Engineer: The target is a dTTP/UTP pyrophosphatase from Chlorobiaceae: MYKGNLILASGSPRRKELLELTRIPFTTLQVPIDETFDPQSTVEENLLRIAEEKARAALQQHPDETREATILSADTAVVYLERPLGKPRDREHAIEMLNLLEGIQHQVMTAFAILGSDGRLVSDIAVTTVEFLPMSAENIEYYIDTMQPFDKAGAYGIQDPIMSCFVKKIEGCYYNVVGLPLSRVYATLQQFSA

The starting design is a 90-residue minibinder: SREEIAAEIFSTASELYREFISLGLEEEGRELKELLVYFLEKNPLYAGGLFADAPEEETEEMRKEADRDAKEMREIFEKARKRIAEARKQ

Co-folded model of the target and the binder:
């Protein structure tokens, strides 16, 4: 088990809750950076770059807090046709997105970066396939009107009421879909304990 | 405009899909959705608004292929409308 000083460079409540499952003590920092994807790069390349940049930005922006700490950062995308899905603009756009995704597969990708106090950087990416059951127009509209998923890529949250009833299959790490591939993060942190 | 054509194709396909399902024509609905997915895969220029990223540059070759494929999708839509109309008469 990792026993050093750990900082989660993320403002995501979901990632904080996930990292708590490791029982490793940590503190959090919010580290705003430009998370714009480069269209000349793949989704994977963008996610890795952004995760690494966030870790380095935490060191630069908070030198006193991070000087003797290991920094964990991450970035997540909901991916269809090898491109990141956007957030719905409005109710009708959310309906159109879920009409596309219902009954088919898509991917969720999370890259994470771990930056040690000695400057060593290790990054990795986990890809999970999510398959939805068919959803009727009534199911989709009820979900949208109830949960208002306008701040979520692909117009859904995997843990949301209603939507969770339509997850047919997950191939890969479930926690990756929520926001952090815990098994890989935990194993990678052990490399920083030596 | 390309944005208007993309919105028309996506919205029309969604509407026709729902009509197929409501009439119990689930196989026809599935086939239409597969064609839409194929169209979107081939024509990233017509997927605007769905994805978070934006295409950086549009070539003349991409435009020509997209226009041809959009015409084919409209023909598919017309066939779907005829099938729906026939089903409603029966």

How does it sit?

Analyst: Its first helix lies against target E96, N99 and E102, its second reaches Y80 and L100, and the following loop runs along target R83 to G86. All structures and binding changes here are computed predictions, not measurements.

Engineer: What do the mutations E41R, P44I and A47E do?

Analyst: They give a predicted loss. The original residues only graze target L81 or R83, and the mutant cannot be placed reliably, so contacts don't explain it.

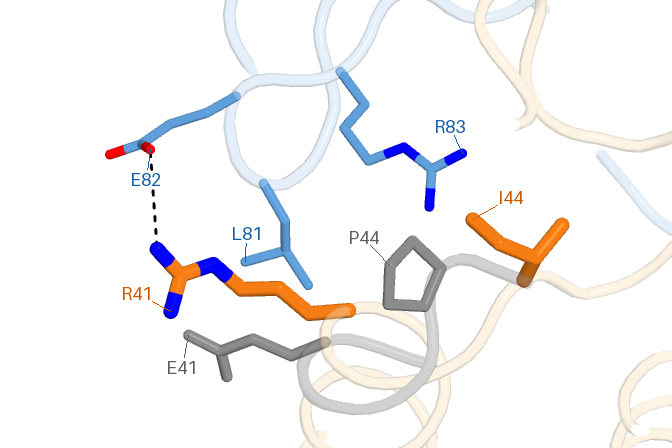
E41R and P44I near target L81 and R83, with old side chains gray, new ones orange and target residues blue. Each close-up shows one of several predicted models, with close polar atoms joined by dashes; the discussion ignores those that don't recur across predictions.

Engineer: And F10M with F51P?

Analyst: A loss is predicted, with an uncertain pose. Binder F10 originally rests on target E96, and F51 on target Y80, L81, R83 and L85. Removing both rings may cost packing, and proline may distort the loop.

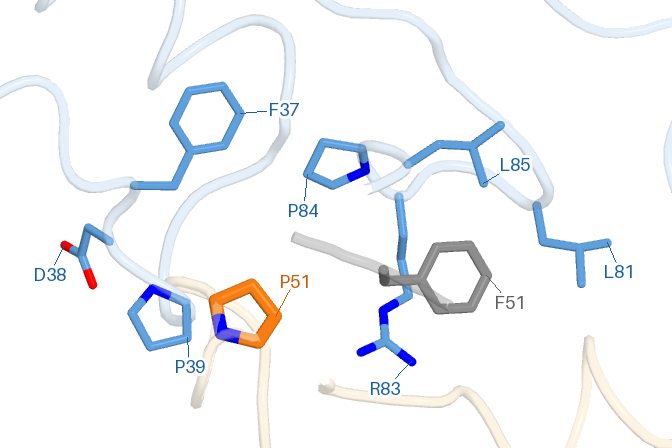
F51P, overlaid on the earlier pose, near target L81, R83 and L85.

Engineer: What about S14Q and E41Y?

Analyst: This mutant shows a predicted gain and becomes the parent sequence. Serine 14 hydrogen-bonds to target N99; the longer glutamine packs there and reaches target E102. Tyrosine 41 lies against target L81 and R83, its backbone bonding to R83. Either mutation could be responsible.

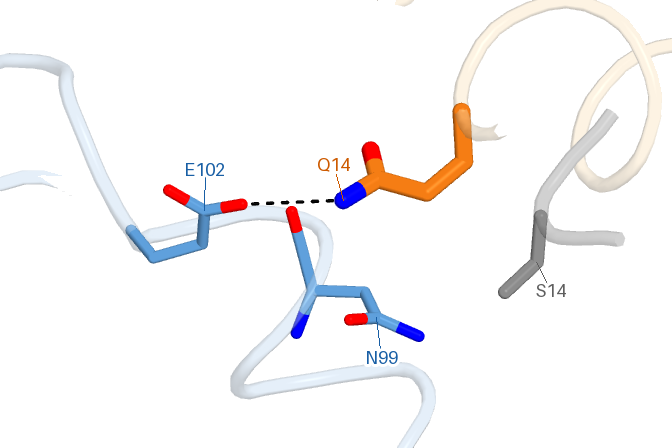
S14Q beside target N99 and E102.

Engineer: How do Y41V, D53Y and E78A fare?

Analyst: They bring a large predicted gain, and all carry forward. Valine 41 keeps tyrosine's contacts and adds target Y80, while binder L36 and L40 settle onto target L100, perhaps because helix 2 seats better. Loop position 53 trades target R83 and P84 for T36 and F37. Position 78, in helix 3, makes no lasting contact.

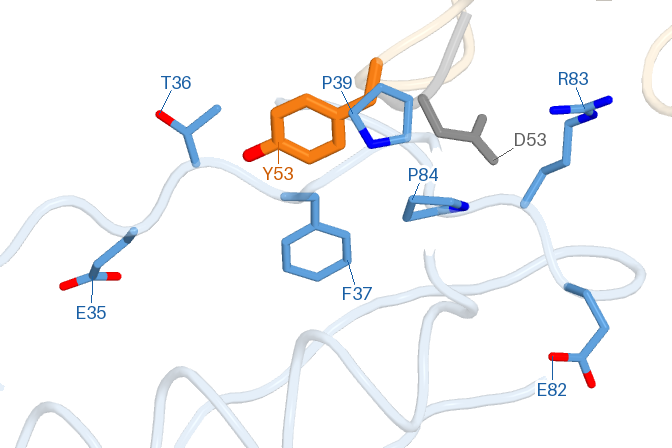
D53Y among target T36, F37, R83 and P84.

Engineer: What comes of R18A, L36Y and G49H?

Analyst: A large predicted loss. Alanine gives up binder R18's salt bridge to target E102, hydrogen bonds to N99 and the M135 backbone, and packing against S136 and A137. Tyrosine 36 loses target L100. Histidine 49 bonds to target H93 and E96, apparently without compensating.

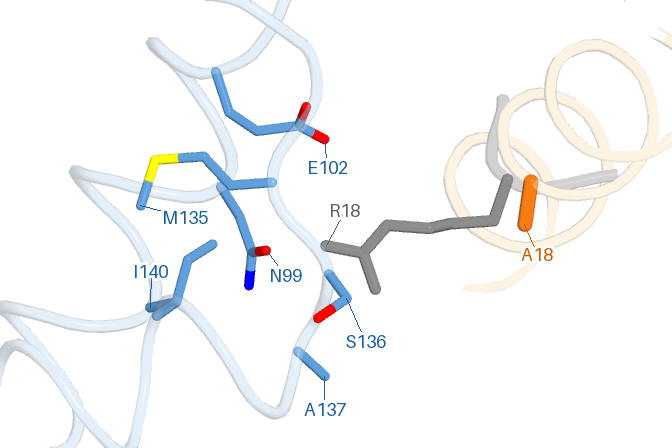
R18A near target N99, E102, M135 and A137.

Engineer: And V41E, L50H and A52M?

Analyst: The predicted loss is large, with no dependable pose. In the parent sequence, V41 contacts target Y80 and L81, L50 touches target M97, and the backbones of 50 and 52 pair with target G86 and P84. Polar replacements at 41 and 50 may suit those greasy contacts poorly.

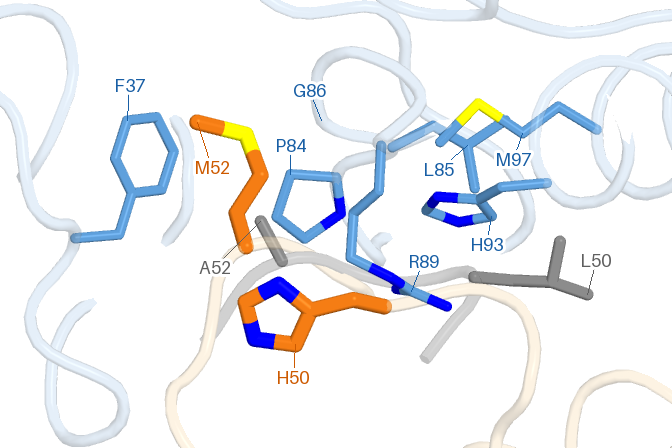
L50H and A52M near target P84, G86 and M97.

Engineer: What about R18L with V37F?

Analyst: That pair yields a predicted loss. Phenylalanine 37 keeps valine's contacts with target Y80 and L100 and adds L101 and I104, but leucine 18 holds none of arginine's partners. The missing polar network plausibly outweighs the extra packing.

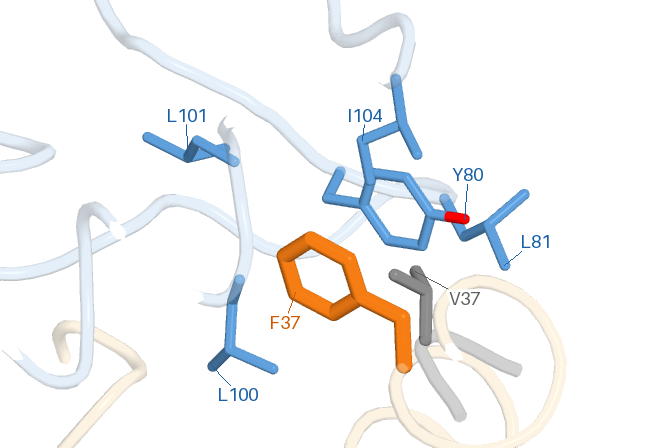
V37F among target Y80, L100, L101 and I104.

Engineer: How about Q14S and Y17N?

Analyst: Predicted binding takes a large loss. Serine 14 only brushes target N99, where glutamine bonds to both N99 and E102. Asparagine 17 still bonds to target E102 but lacks the ring's packing, and binder R18 loses its salt bridge. Reach seems to matter along helix 1.

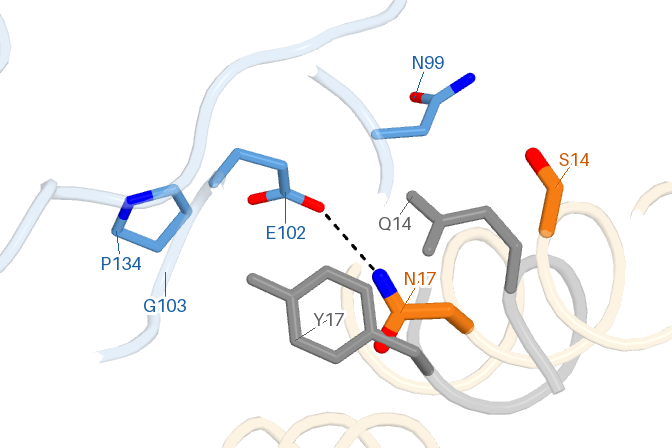
Y17N and Q14S near target N99 and E102.

Engineer: What do Y38Q, L40K and A52I do?

Analyst: They produce a large predicted loss. Glutamine 38 engages target L81 more, and isoleucine 52 adds packing against target F37, P84 and L85. However, position 40 exchanges target L100 for a salt bridge to E96, and binder F10 loses its packing, suggesting a disrupted hydrophobic patch.

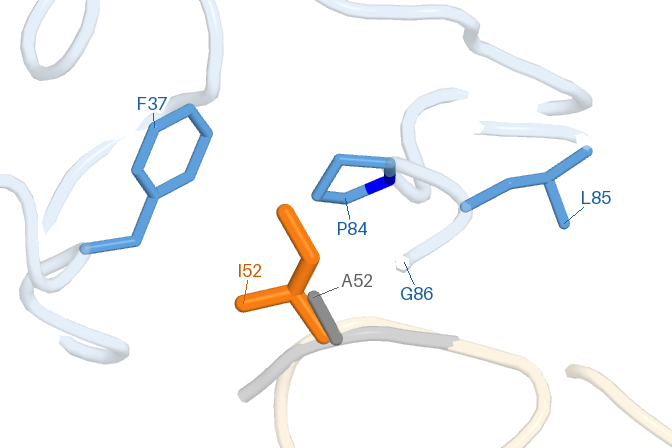
A52I beside target F37, P84 and L85.

Engineer: And L35M with Y53D?

Analyst: A gain is predicted, making this the parent sequence. The restored aspartate leaves target T36 and F37 to pair with positively charged R83 and rest on P84. Position 35 has no stable target contact either way, so the salt bridge is the likelier cause, though it isn't isolated.

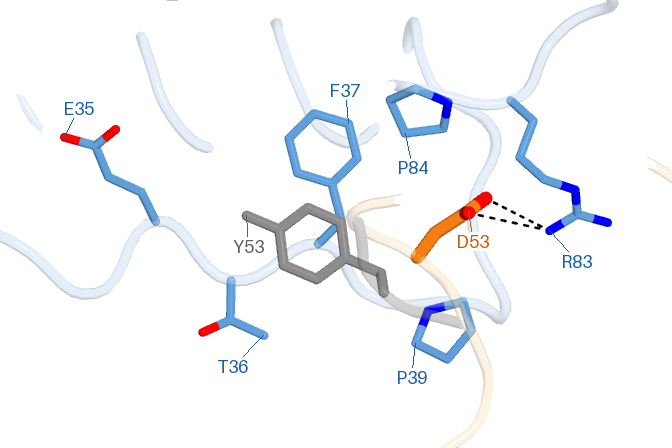
Y53D among target T36, F37, R83 and P84.

Engineer: What happens with F10R, P44E and A52I?

Analyst: The result is a large predicted loss. Arginine 10 and glutamate 44 form salt bridges to target E96 and R83, respectively, and isoleucine 52 again adds packing. Gone are proline's packing against R83 and phenylalanine's against target E96, N99 and L100. Exposed charge pairs may be poor substitutes for that covered surface.

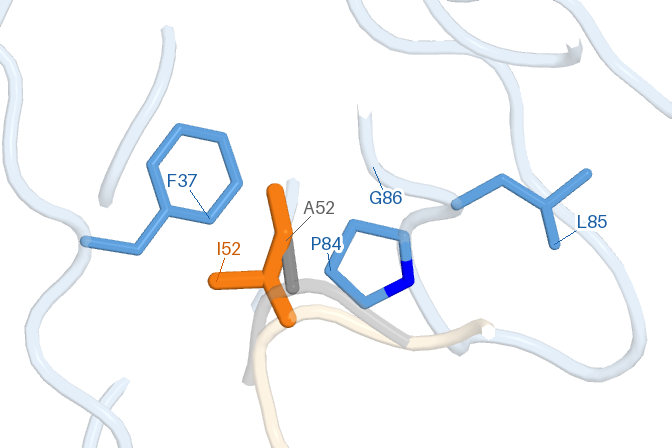
A52I near target F37, P84, L85 and G86.

Engineer: What about Y17V alone?

Analyst: It causes a large predicted loss. Tyrosine both lies against target E102 and hydrogen-bonds to it; valine does neither. Binder Q14 and R18 also lose hydrogen bonds, so the ring may steady its neighbours.

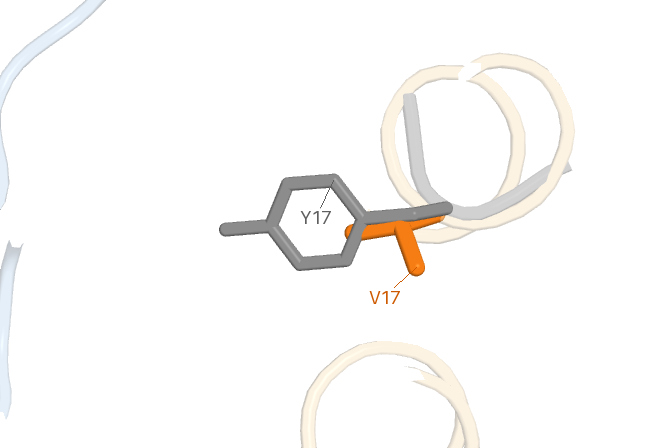
Y17V, with the old binder overlaid on the new pose and no target residue close enough to draw.

Engineer: And Q14Y with V41A?

Analyst: Here the model predicts a large loss. Tyrosine 14 engages target N99 but drops glutamine's bond to E102. Alanine 41 keeps target L81 and the backbone bond to R83, but seems too small to pack against Y80 and R83.

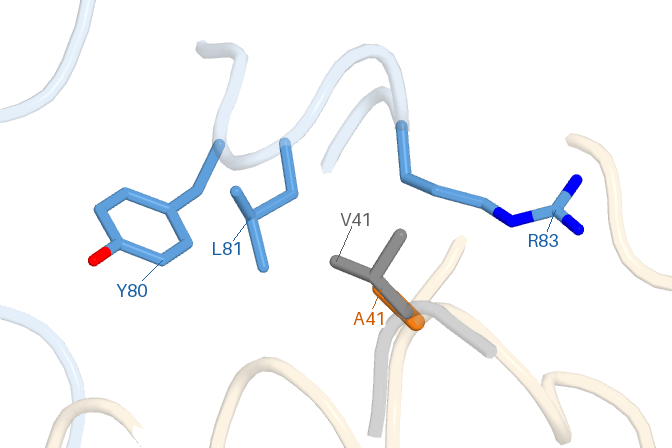
V41A beside target Y80, L81 and R83.

Engineer: How do Q14R and K33W fare?

Analyst: Together they give a large predicted loss. Binder K33 bonds to the backbone of target N99 and E102, whose carbonyls suit its amino group; tryptophan merely skims N99 and L100. Arginine 14 abandons target N99 and E102 for a glancing contact with E96.

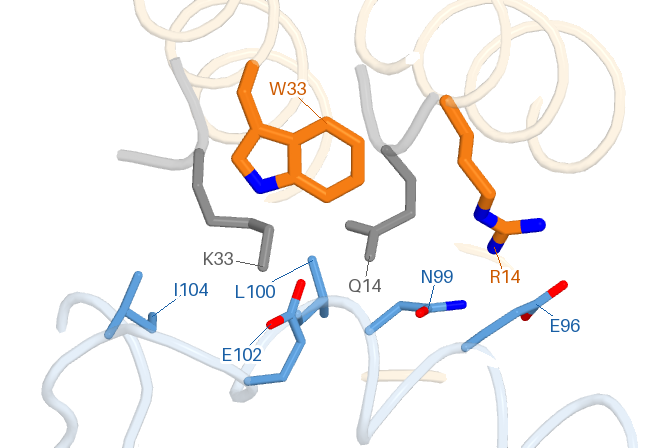
K33W and Q14R near target E96, N99, L100 and E102.

Engineer: What does R30K do?

Analyst: It earns a predicted gain and joins the parent sequence. Arginine, on helix 2, hardly reaches target G103 and I104. Lysine lies against I104 and forms a salt bridge with target E131, despite the like charge of target K168 nearby. Since the charge is unchanged, shape probably explains it.

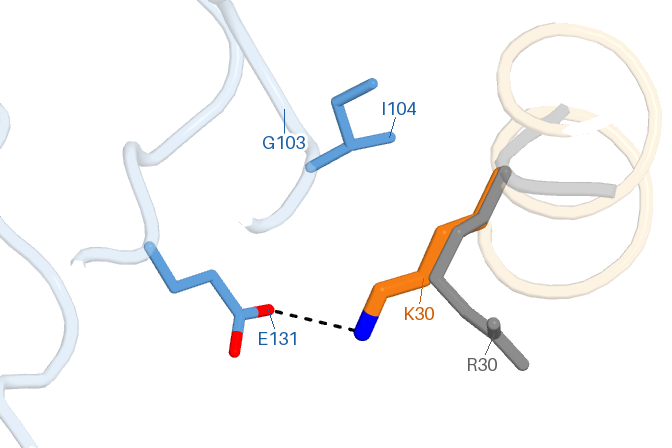
R30K beside target G103, I104 and E131.

Engineer: And Y17L?

Analyst: A large loss is predicted. Leucine loses tyrosine's hold on target E102, and binder Q14 slips from target N99. As with valine, hydrophobicity alone appears insufficient.

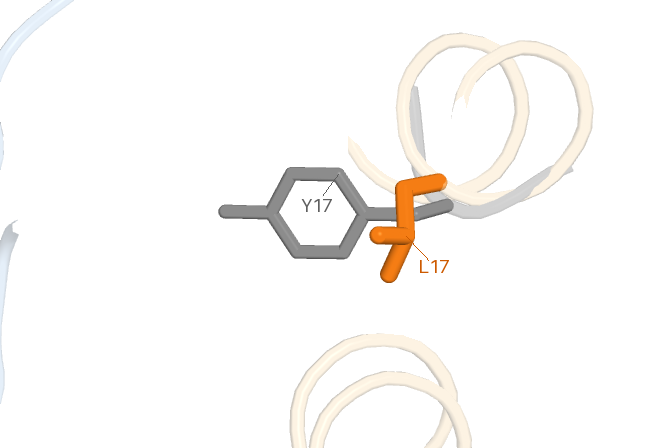
Y17L, with the old binder superimposed on the new pose and no target residue near enough to show.

Engineer: What about K33L?

Analyst: The mutant suffers a large predicted loss and has no reliable pose. Leucine's side chain cannot reproduce lysine's bonds to the target backbone or its salt bridge to target E102, which likely anchor helix 2.

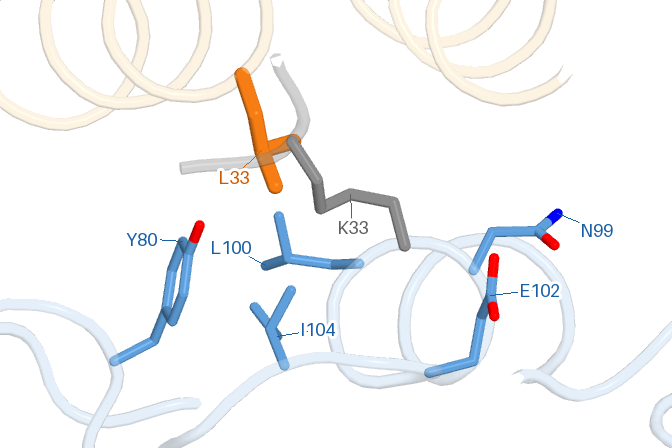
K33L near target N99, L100, E102 and I104.

Engineer: Which design comes out best overall?

Analyst: The one carrying S14Q, R30K, L35M, E41V and E78A: SREEIAAEIFSTAQELYREFISLGLEEEGKELKEMLVYFLVKNPLYAGGLFADAPEEETEEMRKEADRDAKEMREIFAKARKRIAEARKQ

It shows a large predicted gain over the start, with a confidently modelled interface.

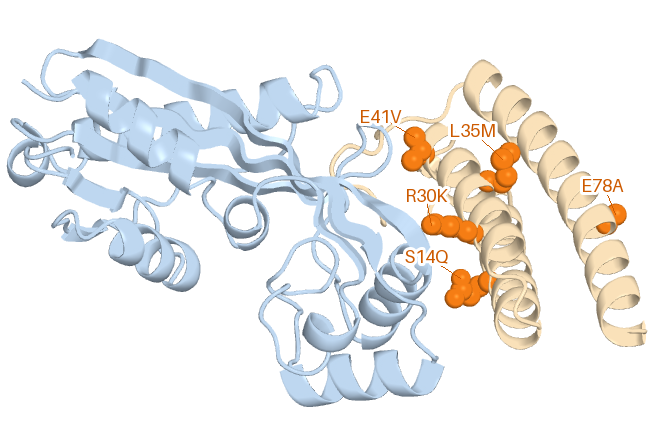
The final complex, with the target pale blue, the binder pale orange and side chains differing from the start as orange spheres.

Engineer: So what does this target want from a binder?

Analyst: The predictions favor a polar network around target N99 and E102, supplied by binder Q14, Y17, R18 and K33, with K30 reaching target E131. Single mutations support tyrosine at 17 and lysine at 30 and 33; the other preferences are inferred from combined changes.

Beside that network, they favor hydrophobic binder residues F10, L36, V37 and L40 over target L100, and a compact valine at 41 against target Y80 and L81. In the loop, binder L50 and A52 pair with the target backbone, F51 covers target L85, and D53 meets target R83.

They disfavor aliphatic replacements at binder positions 17, 18 and 33, and charges at packing positions 10, 40 and 41. Added contacts elsewhere do not appear to repay breaking either the polar network or the hydrophobic patch.